# A minibinder against a Knr4/Smi1-like protein

The target is a Knr4/Smi1-like domain-containing protein from Pseudomonadota, possibly one domain of a larger chain.

Target sequence: MNIFQCISSLAPSWHVRTGASESVLRGIESKVGLALPADYKEFMKWSDGGEGKIKSVYLSMWPSIQILELNDSYKINSYLGGEVLAIGSDGGPICFLLDYRFSKEPRFSCVNFGDLDPEEIKEIAPSFEAAIELAILGKIVGDDL

The starting minibinder has 77 residues: KVLRFEMYRIIYKKHLKKELRKEFRKYLKKFFFENKGLPLKEFLEKFIEFLEKHKEFLVTLPEKAKKDLKEFYKEVQ

In silico complex, binder last:
Amino acid sequence: MNIFQCISSLAPSWHVRTGASESVLRGIESKVGLALPADYKEFMKWSDGGEGKIKSVYLSMWPSIQILELNDSYKINSYLGGEVLAIGSDGGPICFLLDYRFSKEPRFSCVNFGDLDPEEIKEIAPSFEAAIELAILGKIVGDDL
Amino acid sequence: KVLRFEMYRIIYKKHLKKELRKEFRKYLKKFFFENKGLPLKEFLEKFIEFLEKHKEFLVTLPEKAKKDLKEFYKEVQ
């Protein structure tokens, strides 16, 4: 599924927020020095973060205004380096990352907030939209993360 | 929230049996969901009780883990 099909499927289960502007998202890119992938930007323009139970996993995506603050508060760059960006959680101990360590097109990965170690980062999907599709299909099980 | 996970990292870094890391995560996840609504001080007290109850996960004495956690708590006040 592309991101627009993912959004259509996700919307009944999602606690939608007013979408983020392009300029706010560009502001994030400028401050972190990483280009946000197009699929994530489209999601954020539809809903500036939000949350929902998606079949087998709870997704909590942080609003744009909180992304920089939360990456700083959790010391994401200090523990994991500057080639990741935390964008949300499972409502518990699992942090979701845009993971740029291997490509300018980031993977969607996770790591435990209690164990912020680059070796513990686990790839979930090759892209944001691929991760959302896997969640919709019930292939991401929160208890397994 | 942030500070609660810093407490977990103290245990992971200095006090945890490496071979039990994955199993310990399961217990910590349950502990977090059961206690995440508590004020930080009460969370700390419950976490110390949890470590005493589950001391088989630790390579150090529970009192050493308790001391490190209390020092962290004092520093963040």
């Amino acid at each position: 599924m592309n991101i627009f099909q993912c959004i259509s499927s996700l919307a009944p289960s999602w606690h939608v927020r007013t979408g983020a502007s392009e300029s706010v998202l560009r502001g994030i890119e400028s401050k972190v020095g990483l280009a946000l992938p197009a699929d994530y930007k489209e999601f954020m323009k539809w809903s500036d973060g939000g949350e929902g139970k998606i079949k087998s996993v709870y997704l909590s995506m942080w609003p744009s205004i909180q992304i920089l603050e939360l990456n700083d508060s959790y010391k994401i760059n200090s523990y994991l380096g500057g080639e990741v960006l935390a964008i949300g959680s499972d409502g518990g101990p699992i942090c979701f990352l845009l993971d740029y360590r291997f490509s300018k097109e980031p993977r969607f990965s996770c790591v435990n907030f209690g164990d912020l170690d680059p070796e513990e980062i686990k790839e979930i999907a090759p892209s944001f939209e691929a991760a959302i599709e896997l969640a919709i299909l019930g292939k991401i099980v929160g208890d397994d993360l | 929230k942030v500070l609660r996970f810093e407490m977990y990292r103290i245990i992971y870094k200095k006090h945890l049996k490496k071979e039990l890391r994955k199993e310990f995560r399961k217990y910590l996840k349950k502990f977090f969901f059961e206690n995440k609504g508590l004020p930080l001080k009460e969370f700390l007290e419950k976490f110390i009780e949890f470590l005493e109850k589950h001391k088989e996960f630790l390579v150090t004495l529970p009192e050493k883990a308790k001391k490190d956690l209390k020092e962290f708590y004092k520093e963040v006040q």

The site on the target includes a helical stretch bearing S73 and Y74, with Y79 nearby, a loop through G91, G92 and P93, and a segment from N112 to E120 that contains several acidic residues. The binder meets it with two helices. Every structure and binding outcome described here is computed rather than measured. Each candidate is made from, and compared with, the best design so far, called the incumbent.

## R21K/R25F

Both substitutions lie in the binder's second helix. R21 forms salt bridges with target D115, D117 and E120, and R25 with D115 and E120. The variant is predicted to be a far better binder and becomes the incumbent.

K21 keeps the bridges to D115 and E120, while F25 settles against target P93, I94 and N112. Elsewhere, binder Y12 gains a hydrogen bond to N112 and binder K29 bonds to the target backbone at D143 and L145, although salt bridges to target K75 and D90 are lost. Covering nonpolar surface plausibly helps, but neither substitution can be credited alone.

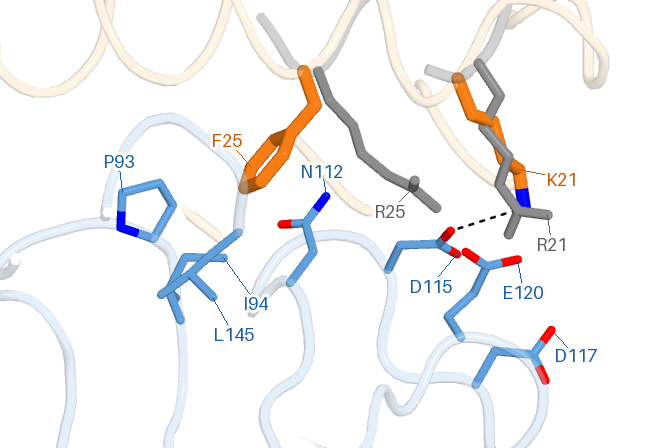
R21K/R25F with target P93, I94, N112, D115 and E120; old side chains are gray, new ones orange and target residues blue. Each close-up shows one of several predicted models, with close polar atoms joined by dashes; the description keeps to bonds found in a majority of the models.

## F32Y

Binder F32, in the second helix, rests on target G92 and P93. Predicted affinity following F32Y turns out far lower. The variant has no reliable binding pose; perhaps the added hydroxyl is hard to accommodate against this loop.

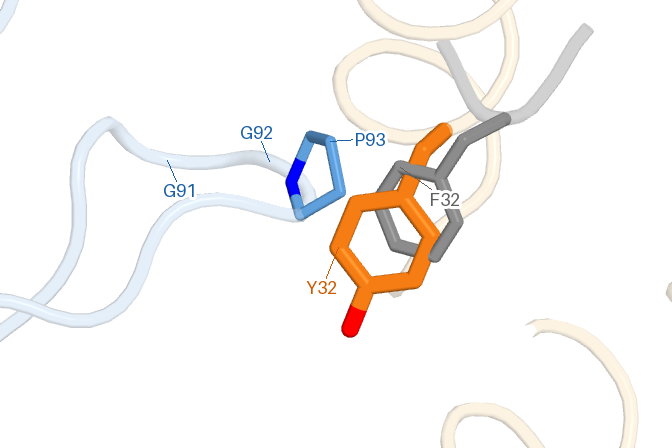
F32Y beside target G91, G92 and P93.

## K21Q

Binder K21 pairs with target D115 and E120. Swapped into the incumbent, glutamine severely impairs modelled binding. The variant cannot be placed with confidence, probably because a neutral amide cannot replace the salt bridges.

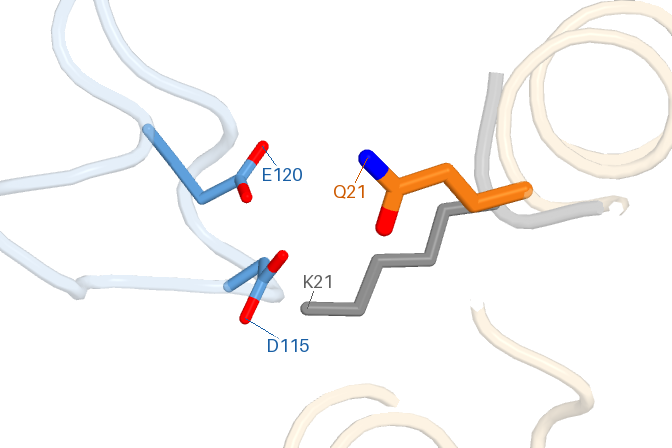
K21Q laid onto the incumbent's pose, with target D115 and E120.

## R9K/F33H

Binder R9, in the first helix, touches target Y79 and G114 and hydrogen-bonds to the F113 backbone. Binder F33, in the second, covers target G91, G92 and P93. Together, the substitutions greatly weaken predicted binding. No dependable pose emerges, and either the shorter cation or the more polar ring could be responsible.

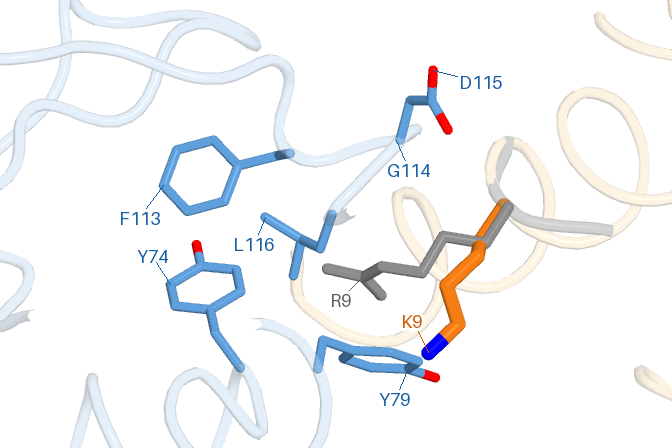
R9K from R9K/F33H, laid onto the incumbent's pose near target Y79, F113 and G114.

## K21N

If asparagine replaces binder K21, the partner of target D115 and E120, computed binding goes down sharply. N21 makes no lasting contact, and the hydrogen bonds from binder Y12 to target N112 and from binder K29 to target D143 and L145 disappear, although binder Y8 picks up N112. As with glutamine, the lost charge is the likely cause.

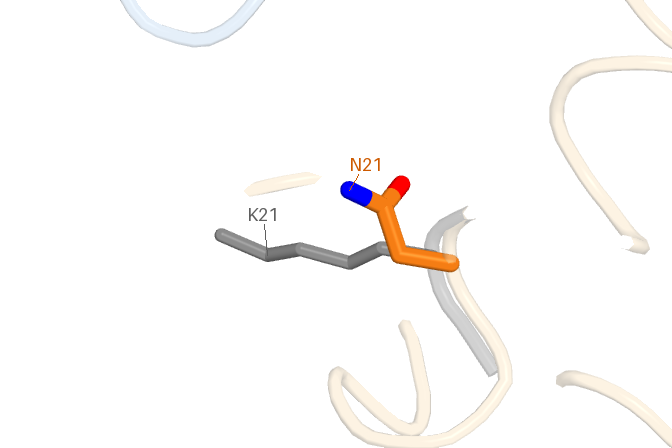
K21N, with the old binder laid onto the new pose and no target residue close enough to draw.

## V2D

Binder V2, early in the first helix, lies against target S73 and Y74. The V2D variant is predicted to be a far worse binder. Its placement is uncertain, but pressing a carboxylate against an aromatic ring would probably cost hydration with little return.

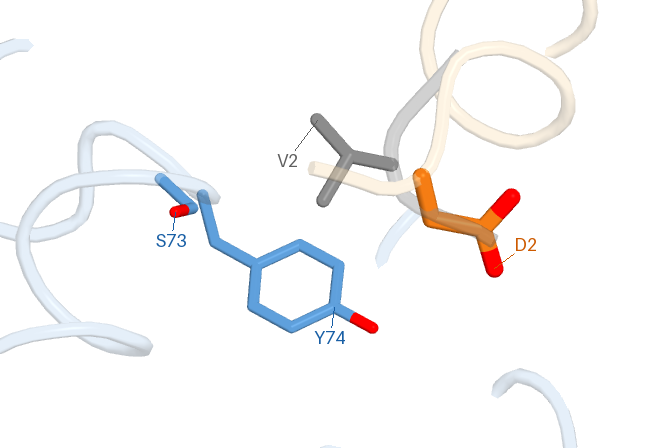
V2D laid onto the incumbent's pose, with target S73 and Y74.

## K36M

K36, in a binder loop, only grazes target G91. Modelled affinity after K36M is much lower. No trustworthy pose results, and so faint an original contact does not explain the loss.

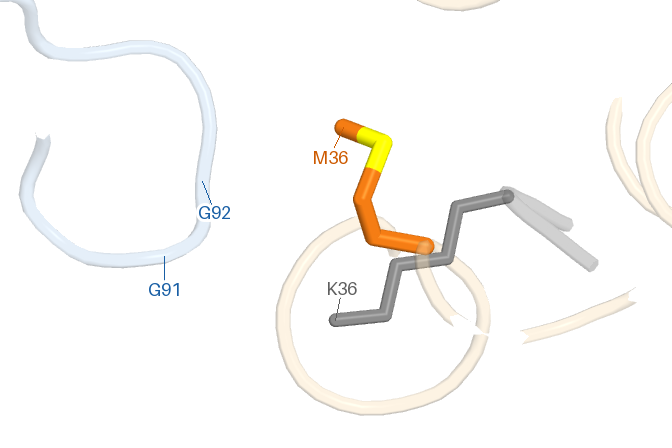
K36M near target G91 and G92.

## V2M

Methionine lengthens binder V2 where it meets target S73 and Y74. The substitution leaves predicted binding about the same, and the incumbent stays. M2 touches the same residues, suggesting that nonpolar character matters more here than exact shape.

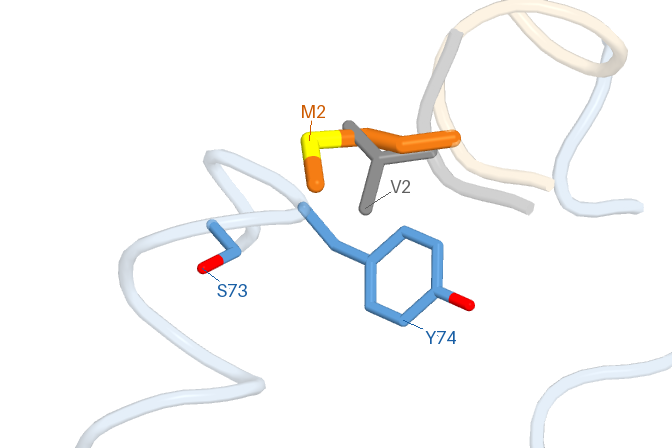
V2M beside target S73 and Y74.

## R9K

This candidate changes only binder R9, which contacts target Y79, G114 and the F113 backbone. R9K is instructive because it greatly impairs predicted binding even without F33H. The pose is again unresolved. Since lysine keeps the charge, arginine's reach and its flat, hydrogen-bonding guanidinium group are probably what count.

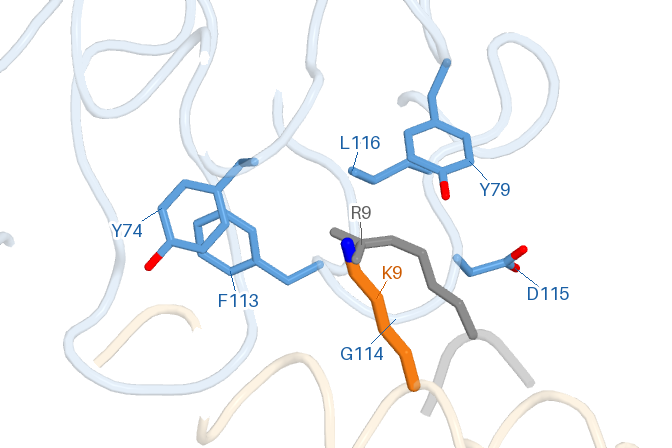
R9K with target Y79, F113, G114 and L116.

## F5Y

Binder F5, in the first helix, nestles among target Y74, P93 and F113. With tyrosine here, expected binding drops steeply. Y5 retains those neighbours and adds a hydrogen bond to the target backbone at G92, so the contacts offer no clear explanation. Burying the hydroxyl may cost more than the bond repays.

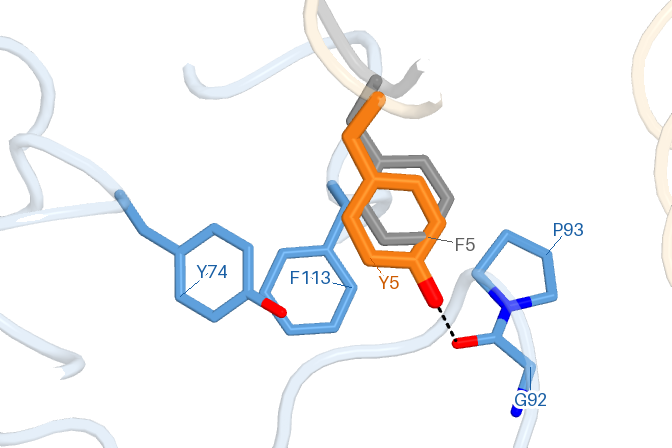
F5Y among target Y74, G92, P93 and F113.

## K21G/F25D

Binder K21 bridges to target D115 and E120, while binder F25 covers target P93, I94 and N112. The double variant is a far worse binder in the predictions and finds no convincing pose. Lost salt bridges, lost packing, a new acid near an acidic surface and a helix loosened by glycine could all contribute.

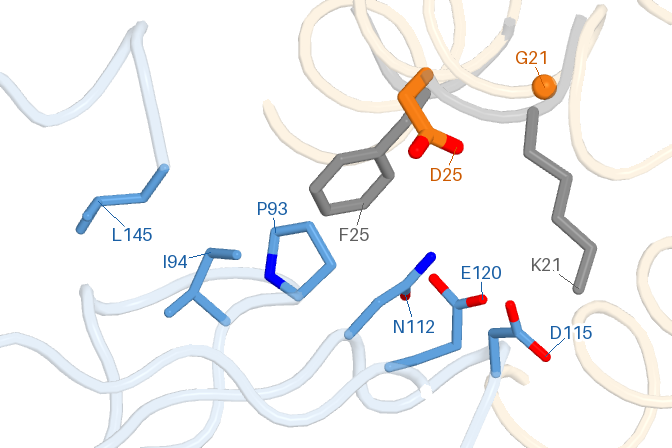
K21G/F25D laid onto the incumbent's pose, with target P93, I94, N112, D115 and E120.

## Y8F

Binder Y8, in the first helix, just brushes target G114. Predicted affinity following Y8F is higher, and the substitution joins the incumbent.

F8 remains at the margin of the interface. Binder K36 gains a hydrogen bond to the target backbone at G91, while binder K29 loses those to D143 and L145. These shifts do not clearly account for the gain.

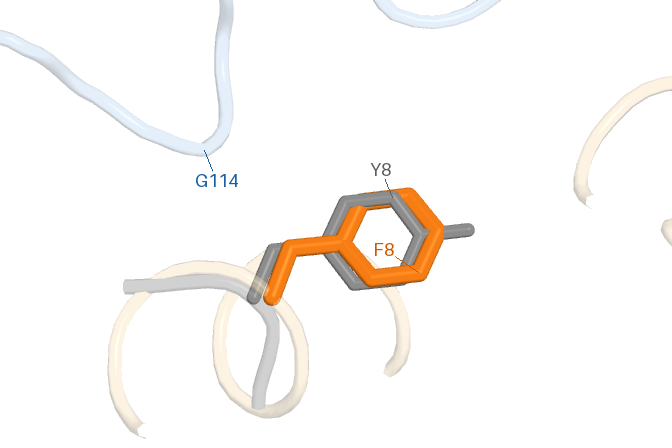
Y8F near target G114.

## K1R/F25Y

The binder's terminal K1 scarcely reaches target Y74, and its F25 sits on target P93, I94 and N112. Introduced together, the substitutions severely impair computed binding.

R1 stays peripheral. Y25 keeps its partners and adds target L145, but binder F32 and F33 both lose contact with P93. The hydroxyl may disturb the seating of the second helix, although its effect is not separated from that of K1R.

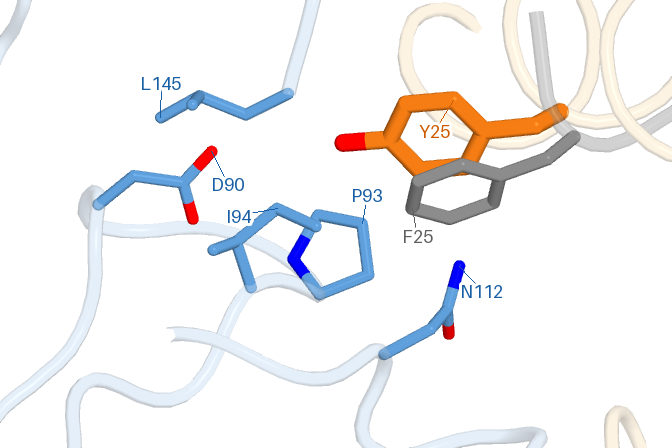
F25Y with target D90, P93, I94, N112 and L145.

## R9F/Y12S

In the binder's first helix, R9 contacts target Y79, F113 and G114, while Y12 bonds to target N112 and lies over G114 and D115. This pair of substitutions sharply reduces predicted binding, leaving no credible pose. Phenylalanine cannot supply arginine's side-chain hydrogen bonds, and serine is probably too short to stand in for tyrosine; either may be at fault.

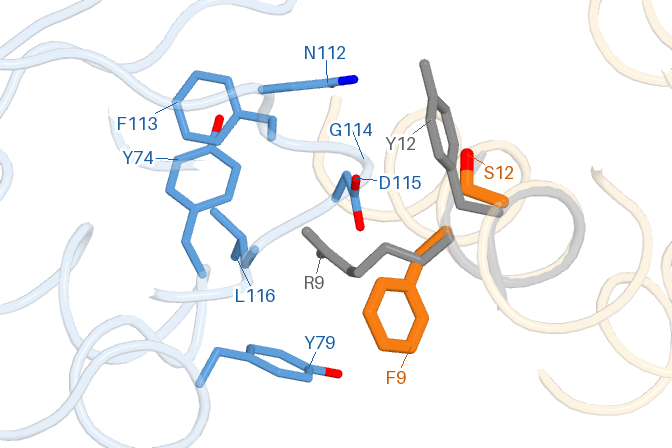
R9F/Y12S laid onto the incumbent's pose, with target Y79, N112, F113, G114 and D115.

## K1S

Binder K1 makes only glancing contact with target Y74. If serine takes its place, modelled binding goes up, and K1S is carried forward. S1 is equally peripheral, though binder K29 regains its bond to the target backbone at D143. The local contacts leave the improvement unexplained.

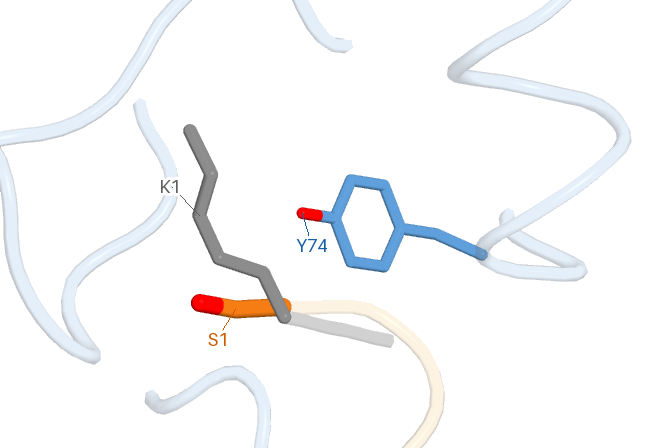
K1S near target Y74.

## E6D

In the incumbent, first-helix E6 lightly touches target K75 and Y79. The E6D variant is predicted to be about as good a binder, and the incumbent is retained. The shorter D6 has no persistent contact, which suggests that the glutamate contributes little.

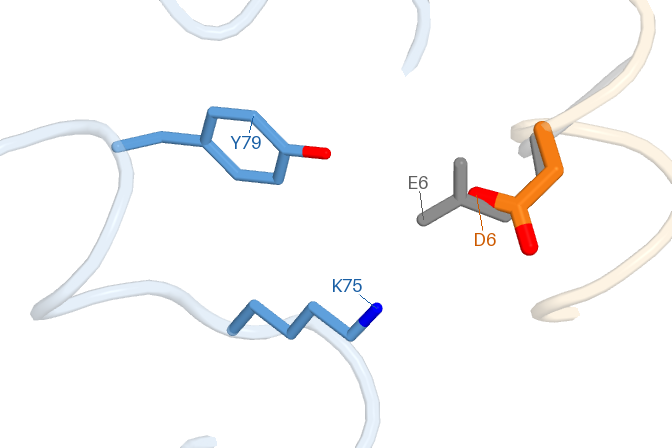
E6D near target K75 and Y79.

## K21R/F32E

Binder K21 pairs with target D115 and E120, and binder F32 lies on target G92 and P93. Computed affinity after K21R/F32E turns out lower.

R21 keeps both salt bridges and E32 still meets the loop. However, binder F33 loses target G91 and G92, and binder K29 loses its bond to target G142. A carboxylate on the uncharged part of the loop is a plausible cause, but neither substitution is isolated.

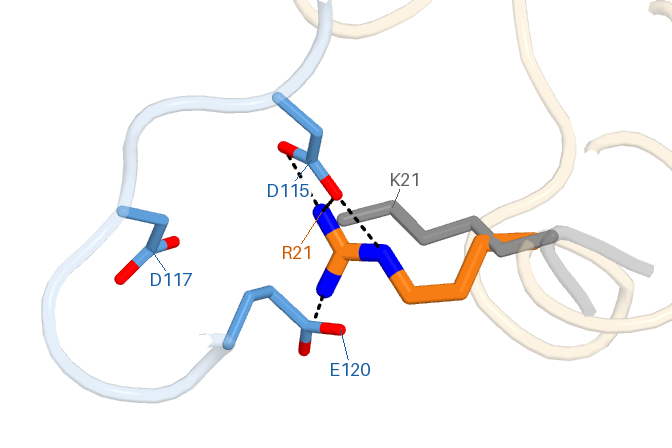
K21R with target D115, D117 and E120.

## F32A

Alanine removes the binder's F32 ring from target G92 and P93. In the incumbent, this change impairs predicted binding. A32 reaches only P93, so reduced coverage of the loop is the likely reason.

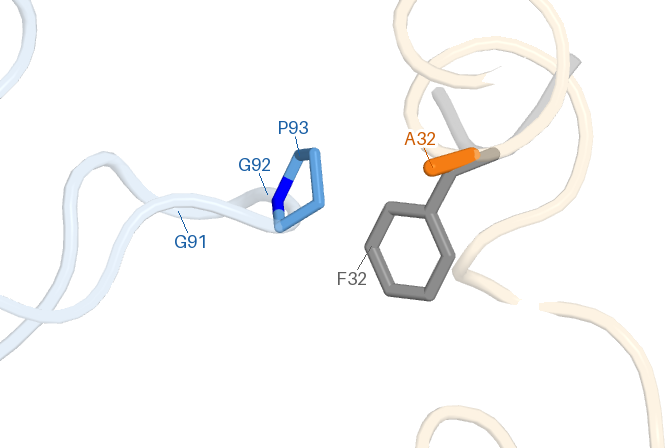
F32A beside target G91, G92 and P93.

## The best design

The best design carries K1S/Y8F/R21K/R25F and is predicted to bind far better than the start, with a confidently modelled interface.

Final sequence: SVLRFEMFRIIYKKHLKKELKKEFFKYLKKFFFENKGLPLKEFLEKFIEFLEKHKEFLVTLPEKAKKDLKEFYKEVQ

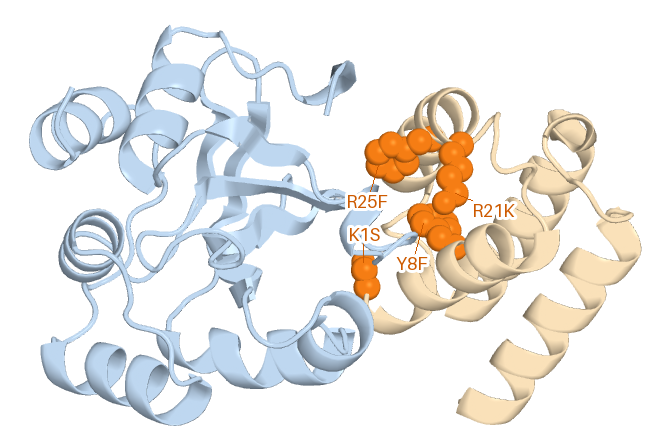
The final complex, with the target pale blue, the binder pale orange and side chains that differ from the start as orange spheres.

## What this target wants from a binder

The predictions favor phenylalanines gathered around target P93, at binder positions 5, 25, 32 and 33. Tyrosine is heavily penalized at 5 and 32, and alanine at 32 less so. Polar replacements at 25 and 33 also fare poorly, although they appear only alongside other substitutions.

Around this core, the predictions favor arginine over lysine at binder position 9, and a positive charge over a neutral amide at 21, facing target D115 and E120. Position 2 suits valine or methionine but not aspartate. Binder Y12 hydrogen-bonds to target N112, while binder K29 and K36 bond to the target backbone; methionine at 36 is best avoided.

At the binder's margins, serine at 1 and phenylalanine at 8 are preferred for reasons the contacts leave open, and either acidic residue serves at 6.